Engineer: A lone histidine sits on a strand of our target, SCO1/SenC from Leptospira, at the site facing our nanobody binder.

The target is: MDLSSAWETDQGKTVTFQKLAGEKFILSVFYTSCKTVCPLVIRDLKEMDRNRTFQNEKIVLVDIDAKDKAIDLENFRKREELNDRWILIRGTEPNIRELAAVLEINYRSNGPEIEHTVGKFEVSEDGQIRKIIERKPVLE

The starting design is: QVQLQESGGGLVQAGGSLRLSCAASGSVSSISLAGWYRQAPGKQREFVAISLGQYANYAGSVKGRFTISRDNAKNTVYLQMNSLEPEDTAVYYCNVEQQGKFYWGQGTQVTVSA

This is the structural model for those sequences.
Amino acid sequence: MDLSSAWETDQGKTVTFQKLAGEKFILSVFYTSCKTVCPLVIRDLKEMDRNRTFQNEKIVLVDIDAKDKAIDLENFRKREELNDRWILIRGTEPNIRELAAVLEINYRSNGPEIEHTVGKFEVSEDGQIRKIIERKPVLE
Amino acid sequence: QVQLQESGGGLVQAGGSLRLSCAASGSVSSISLAGWYRQAPGKQREFVAISLGQYANYAGSVKGRFTISRDNAKNTVYLQMNSLEPEDTAVYYCNVEQQGKFYWGQGTQVTVSA
């Protein structure tokens, strides 16, 4: 991943993917008013963490609604009970579009909702991106 | 492209049950993300149920009464609706995600009489 754009955390700190790329991390997208699919994505990521699919990697969530502010991210963290391993970032619409193109994901406003590709990505220490694909049967 | 066809709606008395089906056809891969939404006359479309992999989430008003399920061999999504109330009267739409694209059905009418 070779993105130089700056993003803002829910704590007001500026970060870049270049500063994050020195370590392996997990990446996914969300928006703060998503009350339907986003909780399920977070539950899935927490379960993968609990099952030690992750090795203490940071989990980076990128807000795809450019209208959300740092306070909206902070409220989302509290609502979803996310600890300090989770990094919530927001950016400008151009930054979001650039990232979506790199990840090959789609998103589109539909009234008050944003329809988006549900994806989980592993970003290696050298910045290479791998989409996490679940091959296991989910029928139980 | 993917086409969705809902069925199983109809008229039912309060306390009754219905099972809605949403059959996917066309260029369908394995369904991972699917949901049900409803729209009553004069109201906005509202979330009812959503399934992602092995997980499901429900609107508070239907939790415990409705169950979303899938049969991936048939490319079909279901909504089992029990203990129906007049307030459940609406057109029910299914929604499926395929390769980052969302598809919607035409809707099926559910009417619950007192």

Analyst: Every structure and binding effect here is a model's prediction, presumably reasonable but unmeasured. Numbering runs sequentially along each chain, without an antibody scheme.

Engineer: Is a variant with serine 51 to asparagine and asparagine 57 to glutamine, both in CDR2, worse at binding than the start?

Analyst: Yes, it is predicted to be far worse. Ser51 only grazes target Leu40, but Asn57 rests against it and hydrogen-bonds to the target backbone at Lys35 and Thr36. A longer amide may not fit, though the variant has no reliable pose to show this. The start remains the working design.

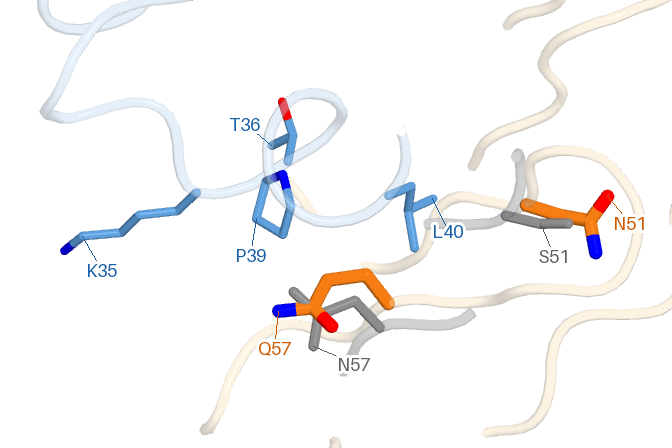
Asparagine 57 to glutamine and serine 51 to asparagine, old side chains gray and new orange, with target Lys35, Thr36 and Leu40 in blue. Each close-up shows one of several predicted models, with close polar atoms joined by dashes; only those that persist from model to model count as bonds in the text.

Engineer: Is binding better, worse or the same with glycine 53 to asparagine in CDR2 and glycine 100 to asparagine in CDR3?

Analyst: Better, by prediction, so this becomes the working design. Both glycines contribute little contact. Asn100 hydrogen-bonds to target Asn106, Lys131 and the Glu104 backbone, while Asn53 merely brushes target Asp44 and Arg135. The polar network may explain the gain, but neither edit is isolated.

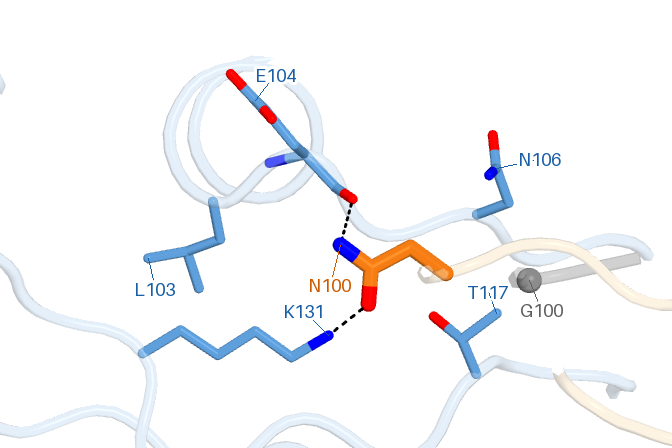
Glycine 100 to asparagine, with target Glu104, Asn106 and Lys131.

Engineer: Tell me what asparagine 57 to valine with asparagine 100 to serine does to affinity.

Analyst: It lowers predicted affinity sharply, leaving no dependable pose. Valine cannot make Asn57's side-chain hydrogen bonds, and serine may fall short of Asn100's partners. Either could be responsible.

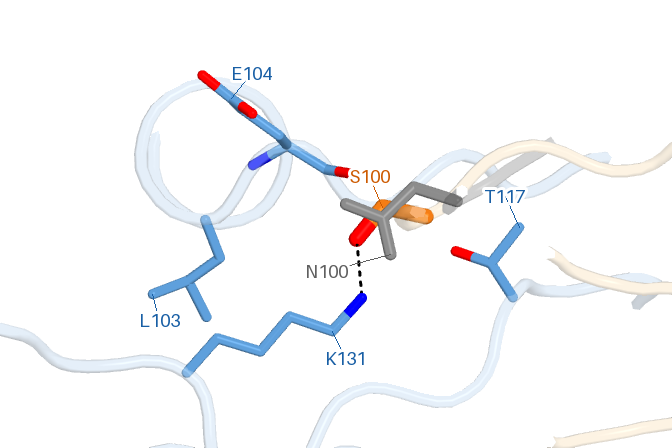
Asparagine 100 to serine, with target Glu104 and Lys131.

Engineer: Assume asparagine 100 to histidine goes in alone. Is binding predicted to drop?

Analyst: No, it is predicted to stay about level. Histidine keeps the bonds to target Glu104 and Asn106 but loses the one to Lys131, suggesting that bond is dispensable. Asn100 stays.

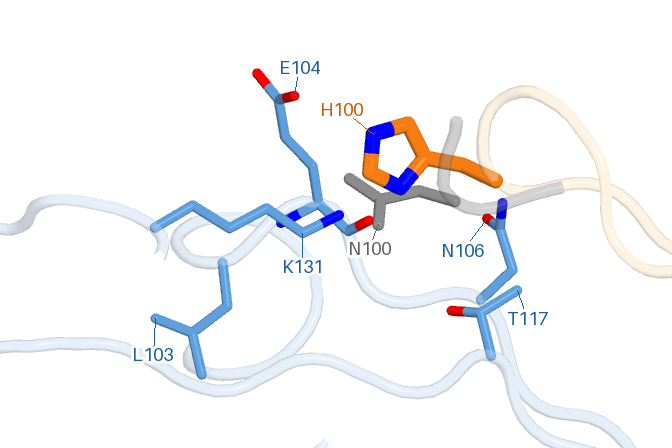
Asparagine 100 to histidine, with target Glu104, Asn106 and Lys131.

Engineer: How does glutamate 97 to glutamine, in CDR3, affect the favourability of binding?

Analyst: It goes up in the model, and the edit is kept. Like glutamate, Gln97 lies against target Thr117 and hydrogen-bonds to the Val118 backbone, but it also packs against Val118. A neutral amide, able to donate and accept hydrogen bonds, probably suits this backbone better than a charge.

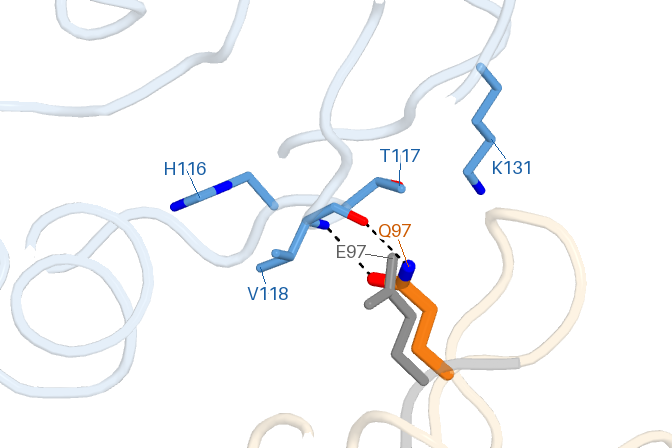
Glutamate 97 to glutamine, with target Thr117 and Val118.

Engineer: Say we introduce asparagine 53 to tyrosine and alanine 56 to tyrosine in CDR2. Gain, loss or no real change?

Analyst: A predicted gain, and both join the working design. Position 53 trades its current hydrogen bond with target Glu134 for packing against Asp44 and Lys136, plus a backbone bond to Leu139. Where Ala56 skims target Leu40, Tyr56 meets Leu139. Together the rings seem to help engage the target's tail.

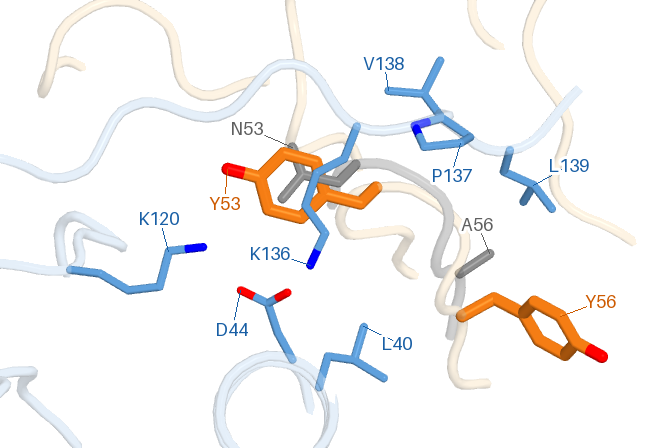
Asparagine 53 to tyrosine and alanine 56 to tyrosine, with target Asp44, Lys136 and Leu139.

Engineer: Is leucine 33 to asparagine in CDR1, with isoleucine 50 to valine in CDR2, worse than the working design?

Analyst: Yes, predicted binding is far worse. Val50 retains contact with target Val37, but Asn33 gives up leucine's packing against target Val37 and Val118. A polar amide plausibly suits those hydrophobic side chains poorly. Two backbone bonds to the tail also disappear.

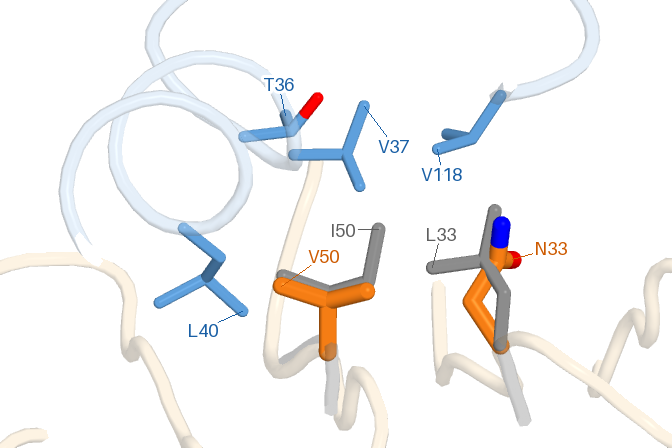
Isoleucine 50 to valine and leucine 33 to asparagine, with target Val37 and Val118.

Engineer: Is tyrosine 55 to aspartate in CDR2, with glutamine 97 to phenylalanine, better, worse or the same?

Analyst: Much worse in the prediction, with no trustworthy pose. Tyr55 lies across target Leu40, Arg43 and Asp44, so aspartate would remove a ring and might repel Asp44. Phenylalanine, meanwhile, lacks Gln97's hydrogen-bonding amide.

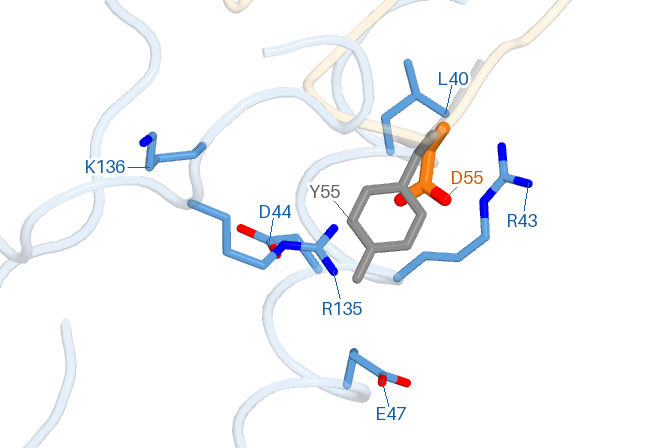
Tyrosine 55 to aspartate, with target Leu40, Arg43 and Asp44.

Engineer: What does tyrosine 55 to phenylalanine with asparagine 100 to glycine do to affinity?

Analyst: It lowers computed affinity. Phe55 preserves the ring's contacts and adds target Glu47. Gly100 keeps its backbone bonds to target Asn106 and Thr117, but the bonds to Glu104 and Lys131 go. The missing amide seems the likelier cause.

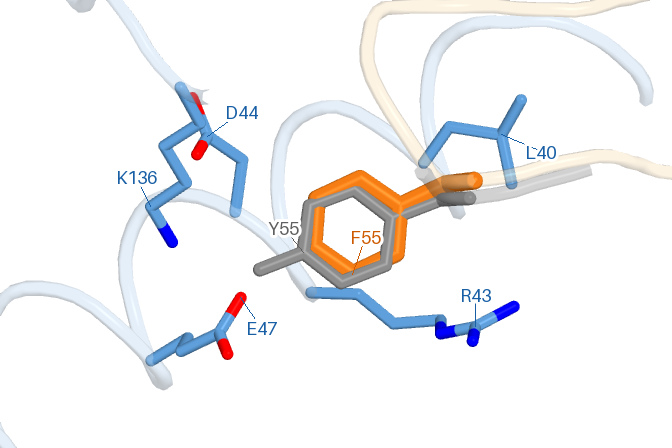
Tyrosine 55 to phenylalanine, with target Leu40, Arg43, Asp44 and Glu47.

Engineer: Assume isoleucine 31 to valine in CDR1 and glutamine 97 to leucine. Does binding drop?

Analyst: Yes, it is predicted to drop steeply. Position 31 loses only a faint touch on target Val138. Leu97 loses the bond to the target's Val118 backbone and most of its packing, which suggests hydrophobic bulk cannot replace the amide.

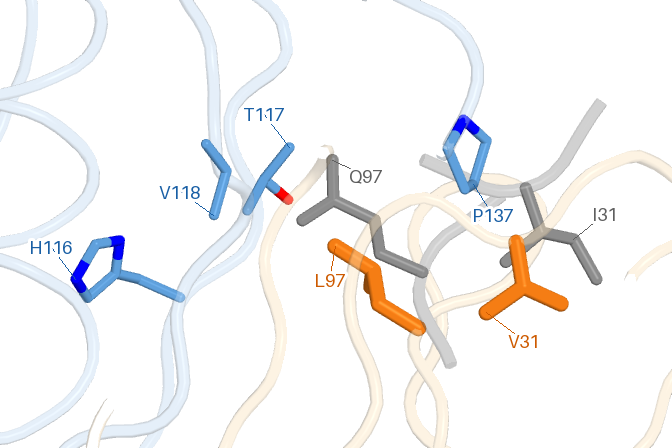
Glutamine 97 to leucine and isoleucine 31 to valine, with target Thr117, Val118 and Pro137.

Engineer: How is the favourability of binding affected by phenylalanine 102 to proline, in CDR3?

Analyst: It goes far down in the model. Phe102 covers target Glu115, Thr117 and that lone histidine, His116, whereas proline scarcely reaches target Asn106. Losing the broad ring probably matters, and proline may also distort the binder's backbone.

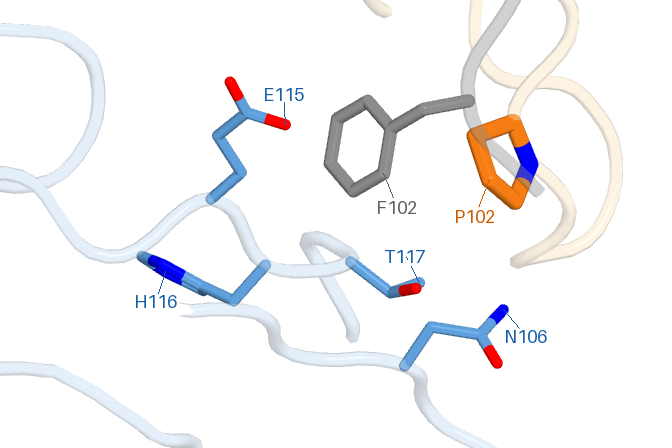
Phenylalanine 102 to proline, with target Glu115, His116 and Thr117.

Engineer: Say we combine leucine 52 to phenylalanine in CDR2 with phenylalanine 102 to leucine. Gain, loss or neither?

Analyst: A large predicted loss. Phe52 keeps leucine's contacts with target Leu40, Val41 and Val118 and adds Asp44, but Leu102 only skims the His116 stretch. That fits a need for the ring at 102, though crowding at 52 remains possible.

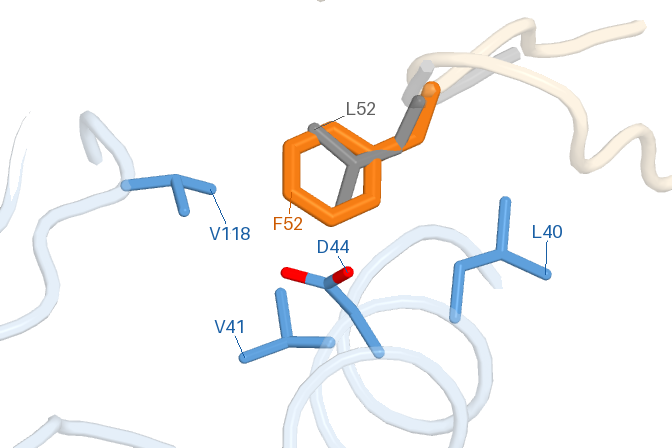
Leucine 52 to phenylalanine, with target Leu40, Val41 and Val118.

Engineer: Is the variant with leucine 33 to valine and tyrosine 56 to alanine worse at binding?

Analyst: No, it is predicted to be better, and becomes the working design. Val33 still packs against target Val37 and Val118. Ala56 largely releases target Leu139, while the binder's framework Arg70 gains a backbone bond to it and Arg45 bonds to target Asn110. Smaller side chains may let the binder settle differently, though neither edit earns separate credit.

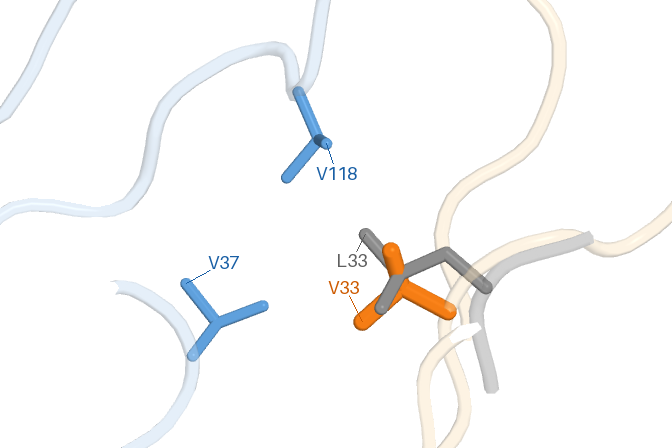
Leucine 33 to valine, with target Val37 and Val118.

Engineer: Is serine 51 to tyrosine with glutamine 97 to asparagine better, worse or the same?

Analyst: Far worse by prediction, without a credible pose. Gln97 now bonds to the target backbone at His116 and Val118, which a shorter amide may not reach. Tyrosine might also crowd the space where Ser51 grazes target Leu40 and Leu139.

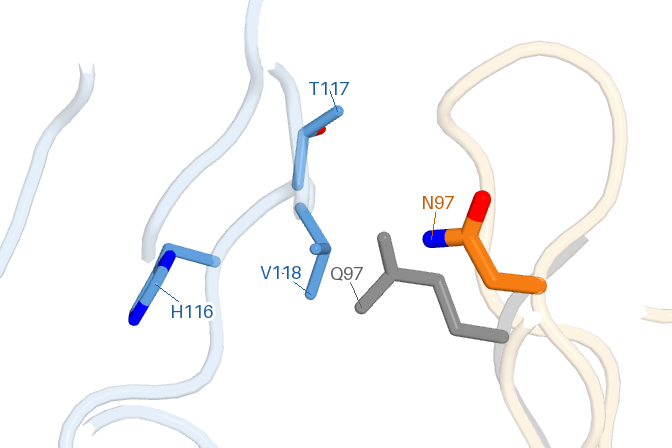
Glutamine 97 to asparagine, with target His116, Thr117 and Val118.

Engineer: Tell me what isoleucine 50 to valine alone does to affinity.

Analyst: It leaves expected affinity about unchanged, so Ile50 stays. Both side chains rest against target Thr36 and Val37. This points to Asn33 as the trouble in the earlier pairing, although the working design has changed since.

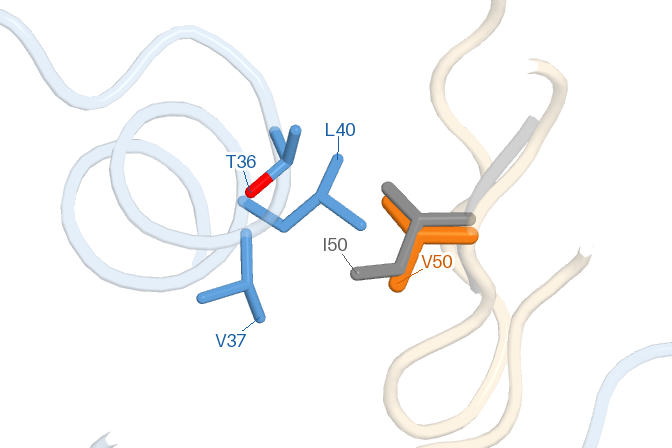
Isoleucine 50 to valine, with target Thr36 and Val37.

Engineer: Assume serine 51 to leucine and glutamine 54 to tyrosine, in CDR2. Is binding predicted to drop?

Analyst: Yes, it is predicted to drop. Leu51 loses serine's light contacts, and Tyr54 loses Gln54's backbone bond to target Pro137. Binder Tyr53 and Arg70 also lose theirs to target Leu139, so the added bulk may disturb pairing with the tail.

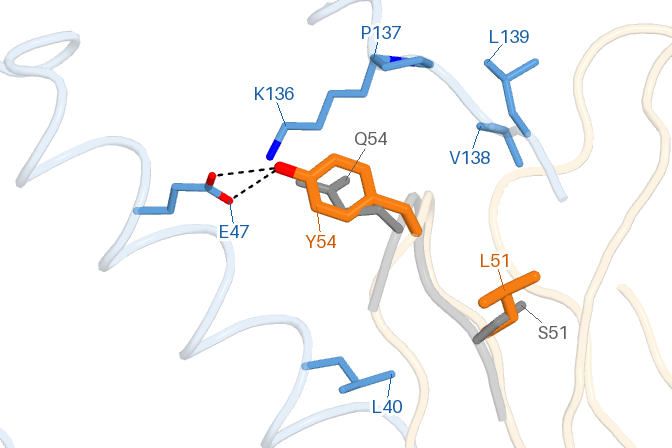
Glutamine 54 to tyrosine and serine 51 to leucine, with target Pro137 and Leu139.

Engineer: Which design comes out best overall?

Analyst: The one carrying leucine 33 to valine, glycine 53 to tyrosine, glutamate 97 to glutamine and glycine 100 to asparagine. It is predicted to bind far better than the start, with a confidently modelled interface.

Its sequence is: QVQLQESGGGLVQAGGSLRLSCAASGSVSSISVAGWYRQAPGKQREFVAISLYQYANYAGSVKGRFTISRDNAKNTVYLQMNSLEPEDTAVYYCNVQQQNKFYWGQGTQVTVSA

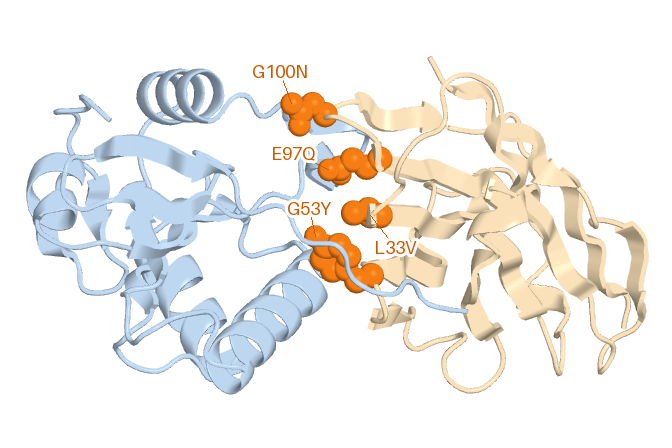
The final complex, target pale blue and binder pale orange, with side chains that differ from the start as orange spheres.

Engineer: What does this target want from a binder?

Analyst: The predictions favor aliphatic side chains at binder positions 33, 50 and 52, against the target's hydrophobic Val37, Leu40, Val41 and Val118. They favor rings at 53 and 55, beside the target helix bearing Asp44, and at 102, over target His116.

Exposed target backbone appears to want polar partners: Gln97, asparagine or histidine at 100, and probably Asn57. The target's tail pairs with the backbone of binder Tyr53, Gln54 and Arg70, and position 56 can stay small.

The clearest thing to avoid is proline at 102. Paired edits also argue, less directly, against bulk at 51, a polar residue at 33, an acid at 55, glycine at 100, and removing or resizing the amides at 57 and 97.